# Fitting a nanobody to a plasmid stabilization protein

The nanobody covered a mixed surface on its target, a plasmid stabilization system protein from *Leptonema illini*. A helix offered charged and small side chains, a neighboring loop and strands formed a hydrophobic patch, and another loop presented an aspartate. All structures and effects described here were predicted by computer, and binding was never measured.

Target sequence: MKRYKFGEHARQELILTTKGYRAISASLSRRFVKEFQATLSTIRQFPEIGVQSYGGAQKFHLDVFKYTIVYIVLDDIVHIVAVAPQRKKPGYWKDRLRNIHQ

Starting nanobody: QVQLVETGGGLVQPGGSLRLSCTASGFTLGSYTTTWYRQAPGKQRELVAVIASRTGITNYTDSVRGRFTISRDNTKNMVYLQMNSLKPEDTAVYYCNVIGNDSWGQGTQVTVSS

Computed backbone of the complex, before any changes:
């Protein structure tokens, strides 16, 4: 299972999304976090499961919640580039790839 | 609450084949990324194979790659695990699940022994 790191923007997206669901209910927030964690675990075990995208990044959808994990594998580390709402402009995260060499 | 049901396990000689089936009532398996896990006695449950919900992209743990094939039949609401070239190391209880579901079925026993 590969190690992983959150990019700064992806971390903020996860925090804000989780807070947004918590404001609706604690139960909804826990369900989102559970699905996110299970999806991330699948990516870490099988990094090639995602759809290829810009700049070597890959995308993998959550099934219930309308979010996509955008990630790139560099140096055997899964770098989380975005926790993207499906309604957001495709590729809005592209500029974040410049920061991955950290 | 909907549960997943695993069938198709059994006793088989090394080199043999089995096909496991995963079904559910109350929801559509094809809408979810579906996984097969296995658990040998005294060991942790391990992920074996995955099929992605929308794309159908598959992947496998290294120990089964080339021998096992996960597939989906949406008309029957089923996911399968075709297991070929079985080895004693494949002996385990096999479970299917979907991402985000906390409920596990009873599993199906696969025993590979001469």
């Amino acid at each position: 299972m590969k190690r992983y790191k959150f990019g700064e923007h992806a971390r903020q997206e996860l925090i804000l999304t989780t807070k947004g669901y918590r404001a609706i209910s604690a139960s909804l927030s826990r369900r989102f976090v559970k699905e996110f964690q299970a999806t991330l675990s699948t990516i870490r075990q099988f990094p090639e499961i995602g759809v290829q995208s810009y700049g070597g990044a890959q995308k993998f959808h959550l099934d219930v919640f309308k979010y996509t994990i955008v990630y790139i594998v560099l140096d055997d580390i899964v770098h989380i580039v975005a926790v993207a709402p499906q309604r957001k402009k495709p590729g809005y995260w592209k500029d974040r790839l410049r920061n991955i060499h950290q | 609450q909907v549960q997943l049901v695993e069938t198709g396990g059994g006793l088989v000689q090394p080199g043999g084949s089995l096909r496991l089936s995963c079904t559910a009532s109350g929801f559509t398996l094809g809408s979810y990324t579906t996984t097969w896990y296995r658990q040998a006695p005294g060991k942790q449950r391990e992920l074996v194979a995955v099929i992605a919900s929308r794309t159908g992209i598959t992947n496998y743990t290294d120990s089964v790659r080339g021998r096992f094939t996960i597939s989906r039949d949406n008309t029957k609401n089923m996911v399968y695990l075709q297991m070929n070239s079985l080895k004693p190391e494949d002996t385990a209880v096999y479970y299917c699940n979907v991402i985000g579901n906390d409920s596990w079925g009873q599993g199906t026993q696969v025993t590979v022994s001469s």

Numbering is sequential along each chain and follows no antibody scheme. Each round mutated the parent sequence, the best design up to that point, within its binding loops (CDR1, CDR2 and CDR3).

## Round 1: I57L and I99V

Binder I57, in CDR2, rested on target I49 and V51, while I99, in CDR3, lay against A38, T39 and T42 of the target helix. Together, I57L and I99V were predicted to be damaging and were dropped. Leucine lost V51 and valine lost T42, suggesting that shape and reach mattered even among similar hydrophobic residues.

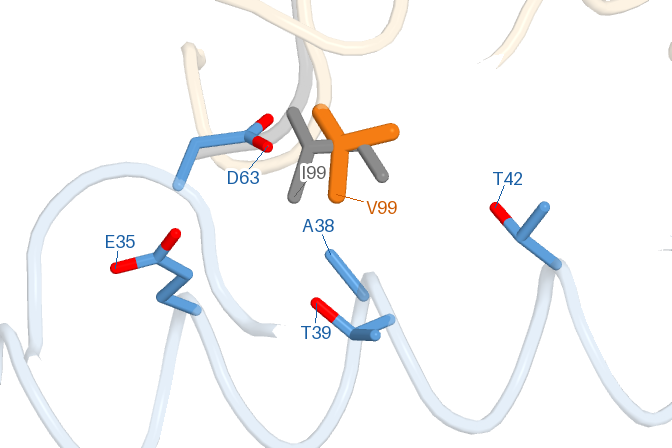
I99V near target A38, T39 and T42, with the old side chain gray, the new one orange and target residues blue. Dashes in these pictures mark polar contacts in a single prediction; the discussion ignores those that don't recur across predictions.

## Round 2: T33I and I99S

T33I altered a CDR1 residue that touched target F60 and hydrogen-bonded through its backbone to target D63. I99S put a small polar group in place of the isoleucine against the helix. The pair was predicted to be severely damaging and was discarded. The nanobody could not be placed reliably, so no contacts could explain why.

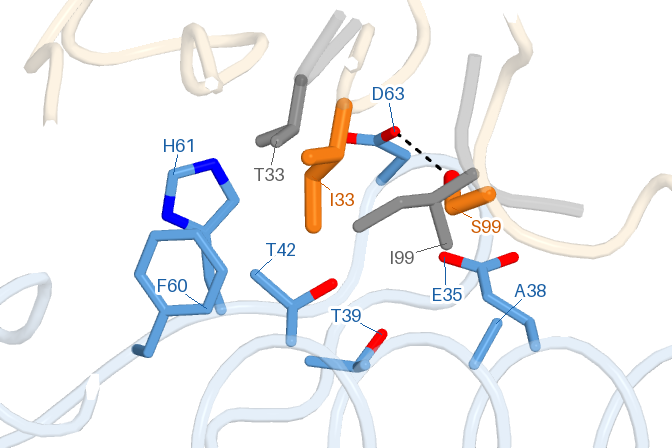
T33I and I99S with target A38, T39, F60 and D63.

## Round 3: Y32F

Y32F removed the hydroxyl from a CDR1 tyrosine lying against target D63. The mutation was predicted to be tolerated, with no real change, and the parent sequence stood. Phenylalanine touched target D63 and V64, so the hydroxyl appeared dispensable.

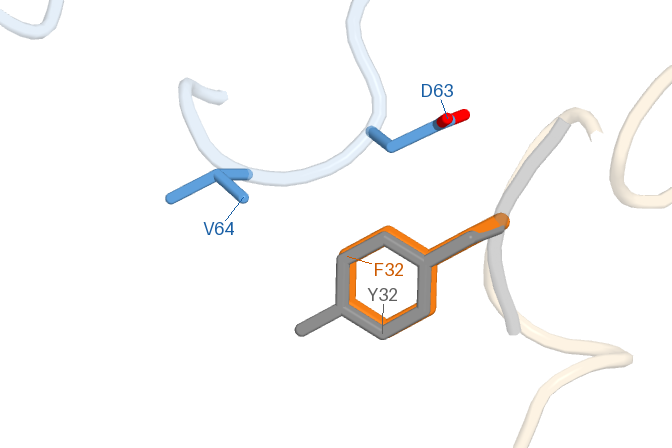
Y32F beside target D63 and V64.

## Round 4: S31N and G100A

Binder S31, in CDR1, only grazed target D63, and G100, in CDR3, scarcely reached target K34 and A38. Combining S31N with G100A was predicted to be advantageous, and both entered the parent sequence. N31 remained peripheral, whereas A100 settled against target K34 and E35. Its added methyl group, which could fill space and stiffen the loop, was a plausible cause, although neither mutation was tested alone.

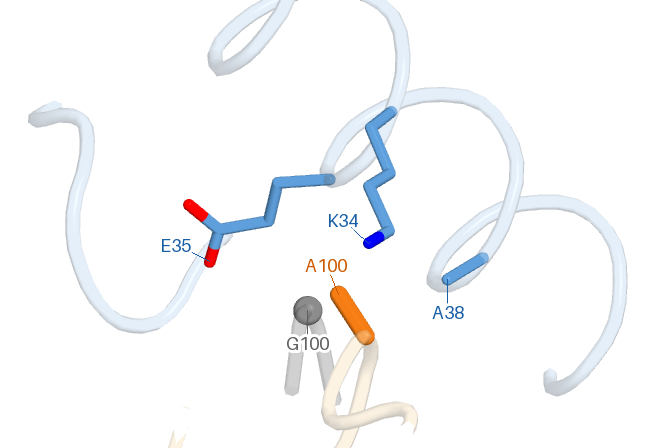
G100A beside target K34, E35 and A38.

## Round 5: S53D and T55I

In CDR2, S53D replaced a serine hydrogen-bonded to target D63, and T55I replaced a threonine touching target V51. Predicted to be highly damaging, the mutations were not kept. No trustworthy arrangement of the complex emerged. Repulsion between the new aspartate and D63 was chemically plausible, but I55 may also have contributed.

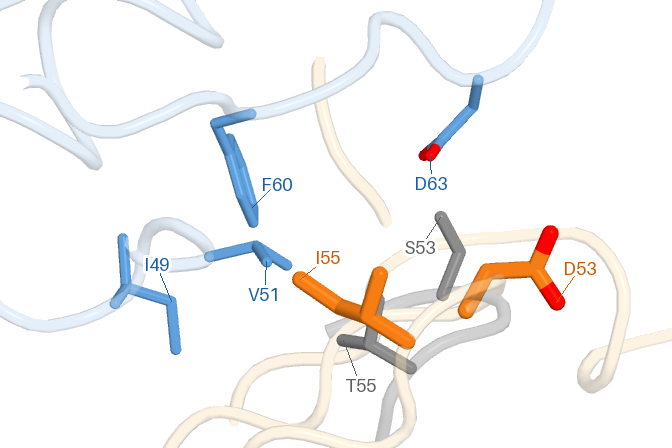
S53D and T55I with target V51, F60 and D63.

## Round 6: I57V

I57V shortened the side chain spanning target I49 and V51 by one carbon. This was predicted to be damaging, so isoleucine stayed. Like leucine in round 1, valine kept I49 but lost V51. Because this mutation came alone, it gave firmer grounds to infer that isoleucine's shape suited the job of bridging both residues.

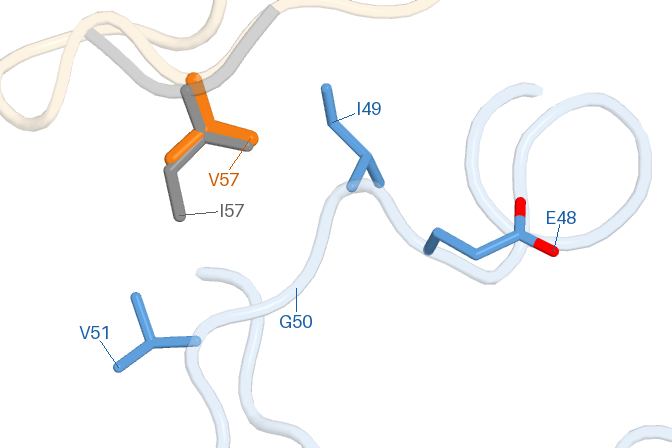
I57V beside target I49 and V51.

## Round 7: A52S

A52S added a hydroxyl to a CDR2 alanine nestled against target I49 and F60. The effect was predicted to be damaging, and alanine was retained. Serine lost I49, and binder T33 lost its contact with F60. A hydroxyl is costly to bury without a hydrogen-bond partner, which probably made it a poor match for this nonpolar spot.

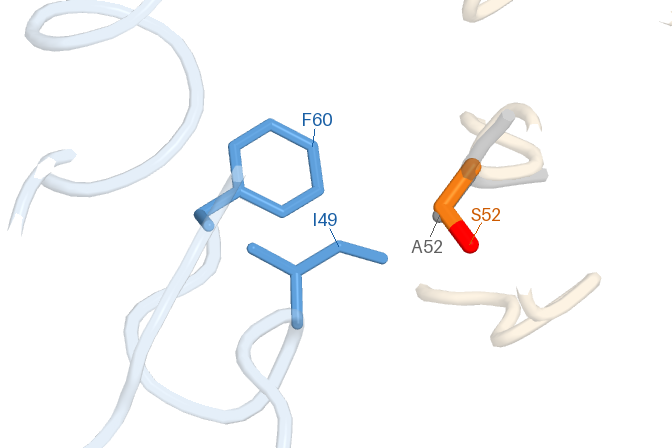
A52S beside target I49 and F60.

## Round 8: Y32F

Y32F recurred in the updated parent sequence, where tyrosine touched target D63 and V64. It was again predicted to be tolerated, essentially neutral, and was not adopted. This time phenylalanine touched only D63. Since neither gaining nor losing V64 made a difference, that contact seemed unimportant.

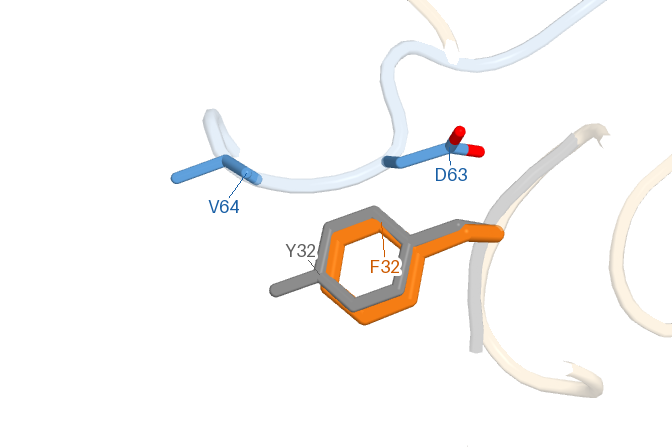
Y32F with target D63 and V64.

## Round 9: A52W and A100Y

A52W and A100Y put aromatic rings where binder A52 met target I49 and F60 and binder A100 met target K34 and E35. The combination was predicted to be strongly damaging and was rejected. Tryptophan additionally reached target G50 and H61, but tyrosine lost K34. Despite some gains elsewhere, binder V50 and N59 left target F46, and binder L47 left target Q45. The extra bulk may have displaced the nanobody.

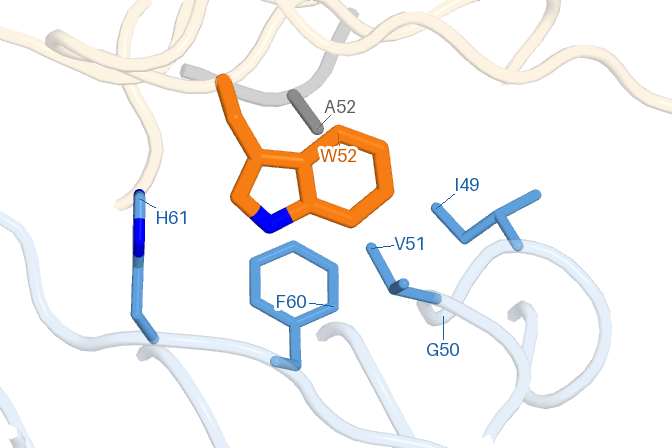
A52W among target I49, G50, F60 and H61.

## Round 10: Y32R and T55S

Y32R introduced a positive charge where tyrosine touched target D63 and V64, while T55S trimmed the residue against target V51. These mutations were predicted to be advantageous and were carried forward. Arginine formed a salt bridge with D63, and binder T33 gained a hydrogen bond to the same aspartate. S55 merely brushed V51. Charge complementarity offered a likely explanation, though the two effects were not separated.

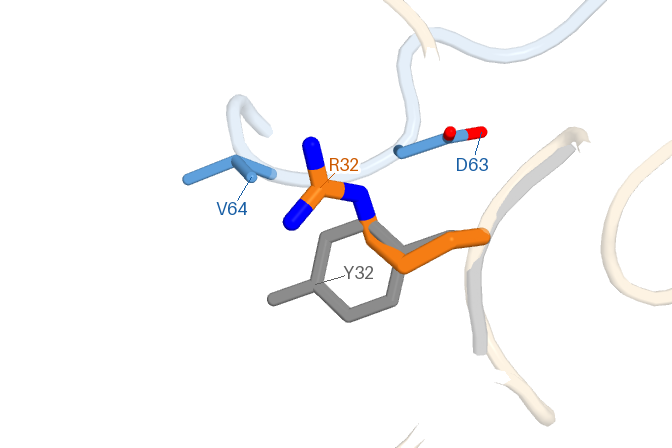
Y32R beside target D63 and V64.

## Round 11: R32Y and A100G

R32Y and A100G restored two starting residues, removing the arginine paired with target D63 and the methyl against target K34 and E35. The double reversal was predicted to be very damaging, and the parent sequence held. The salt bridge and binder T33's added hydrogen bond vanished, and glycine hardly reached the helix. New hydrogen bonds from binder S53 and R54 to target H61, and contact between binder I99 and target T42, apparently could not compensate.

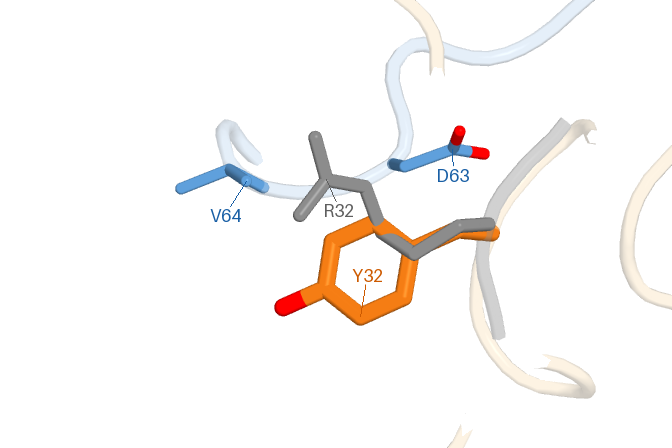
R32Y beside target D63 and V64.

## Round 12: S53H and I99F

Binder S53 hydrogen-bonded to target D63, and I99 now rested on target A38 and T39. Enlarging both through S53H and I99F was predicted to be severely damaging, so neither was kept. Yet histidine preserved the hydrogen bond and added target H61, while phenylalanine added target T42 and F60. The contacts did not explain the result, though crowding was possible.

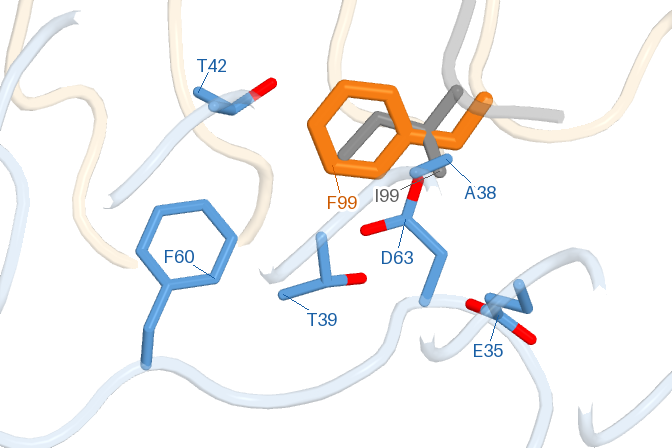
I99F among target A38, T39, T42 and F60.

## Round 13: R32Y and A52K

R32Y removed the arginine bridging to target D63, and A52K placed a lysine where alanine met target I49 and F60. The exchange, predicted to be highly damaging, was discarded. Lysine made its own salt bridge with D63 and hydrogen-bonded to target H61, but lost I49. Tyrosine only skimmed the target, and binder I57 and I99 lost target V51 and T39, respectively. The polar gains seemingly could not replace the lost packing.

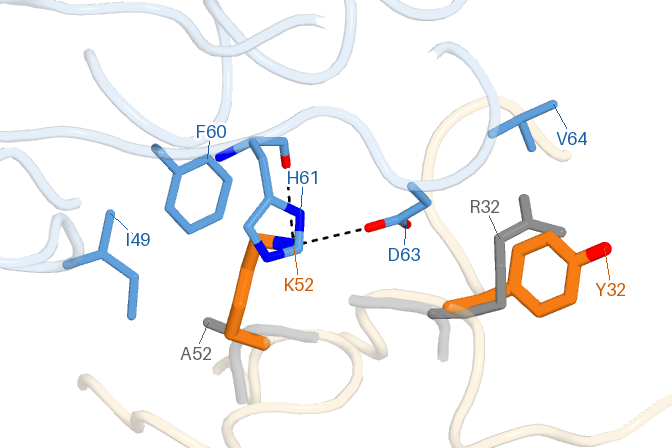
A52K and R32Y with target I49, F60, H61 and D63.

## Round 14: N59Q

N59Q lengthened a CDR2 side chain lying on target F46 by one methylene group. This single mutation was predicted to be advantageous and joined the parent sequence. Glutamine kept F46 and extended to target E48 and I49. Binder framework residue T61 also met F46, although binder V50 lost I49. The longer reach probably improved coverage of this target loop.

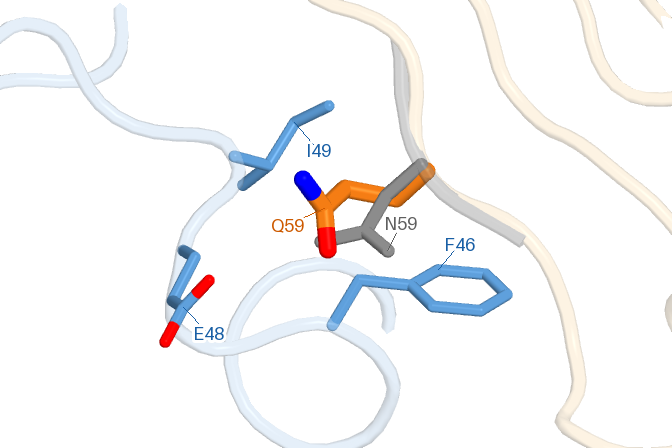
N59Q beside target F46, E48 and I49.

## Round 15: R32K

R32K exchanged the arginine salt-bridged to target D63 for another positive residue. Lysine was predicted to be tolerated, making little difference, and arginine remained. K32 touched D63 without the salt bridge, while binder V50 regained target I49. The bridge itself therefore seemed inessential, perhaps because a nearby positive charge sufficed.

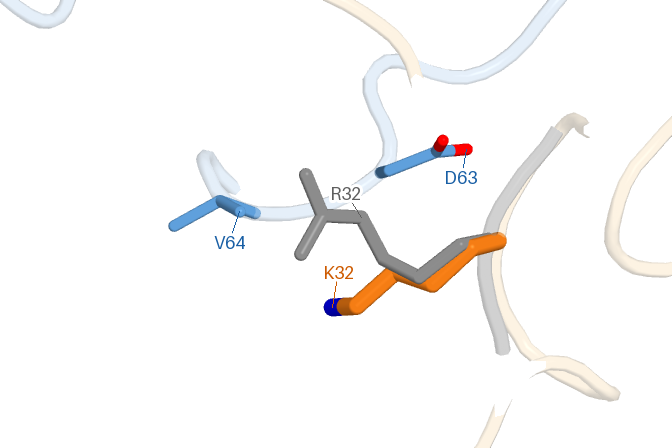
R32K beside target D63 and V64.

## Round 16: I57S and I99V

I57S and I99V shrank the isoleucines covering, respectively, target I49 and V51 and target A38 and T39. The result was predicted to be damaging, and both isoleucines stayed. Serine only grazed I49, and valine held A38 alone. Reduced hydrophobic packing at either site or both was the likely cause.

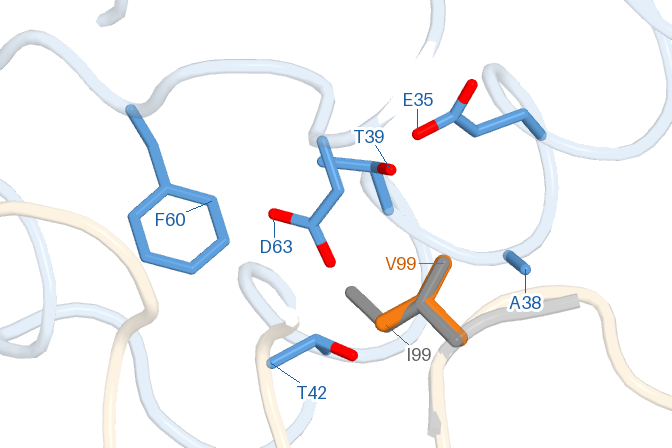
I99V near target A38, T39 and T42.

## Round 17: A52L and I57S

A52L enlarged the alanine against target I49 and F60, while I57S shortened its neighbor on target I49 and V51. This pairing was predicted to be strongly damaging and was dropped. Leucine kept alanine's partners, but serine scarcely reached I49. Binder Q59 lost target E48, and binder T61 lost target F46. Extra bulk beside a new gap may have shifted CDR2.

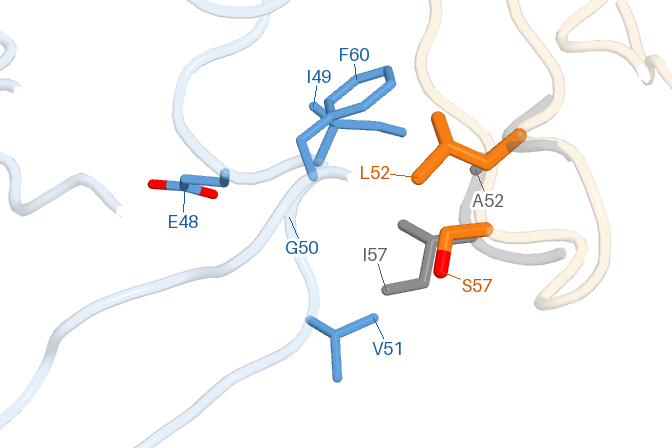
A52L and I57S with target E48, I49, V51 and F60.

## The resulting design

The best design arose in round 14 and carried S31N, Y32R, T55S, N59Q and G100A. Together, these were predicted to be highly advantageous over the start, with a confidently modelled interface.

Final nanobody: QVQLVETGGGLVQPGGSLRLSCTASGFTLGNRTTTWYRQAPGKQRELVAVIASRSGITQYTDSVRGRFTISRDNTKNMVYLQMNSLKPEDTAVYYCNVIANDSWGQGTQVTVSS

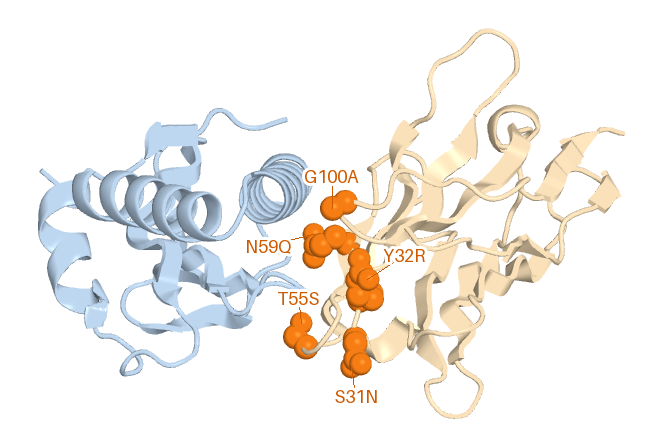
The whole final complex, with the target pale blue, the binder pale orange and side chains that differ from the start as orange spheres.

## What this target wanted from a binder

On the hydrophobic patch, the predictions favored a small nonpolar alanine at binder position 52 against target I49 and F60, isoleucine at 57 spanning target I49 and V51, and glutamine at 59 along target F46, E48 and I49. Single mutations supported each preference.

Around target D63, they favored arginine or lysine at binder position 32, with hydrogen bonds from binder T33 and S53. Along the helix, they favored binder I99 on target A38 and T39 and binder A100 on target K34 and E35. These preferences rested mainly on paired mutations and were less certain. The salt bridge from binder D102 to target K34 was never varied.

The predictions disfavored polar or bulky residues at binder position 52 and shorter ones at 57, as well as combinations that placed an acid beside target D63 or rings at binder positions 53, 99 or 100. Side chains that suited the available space generally fared better than larger ones that simply touched more of the target.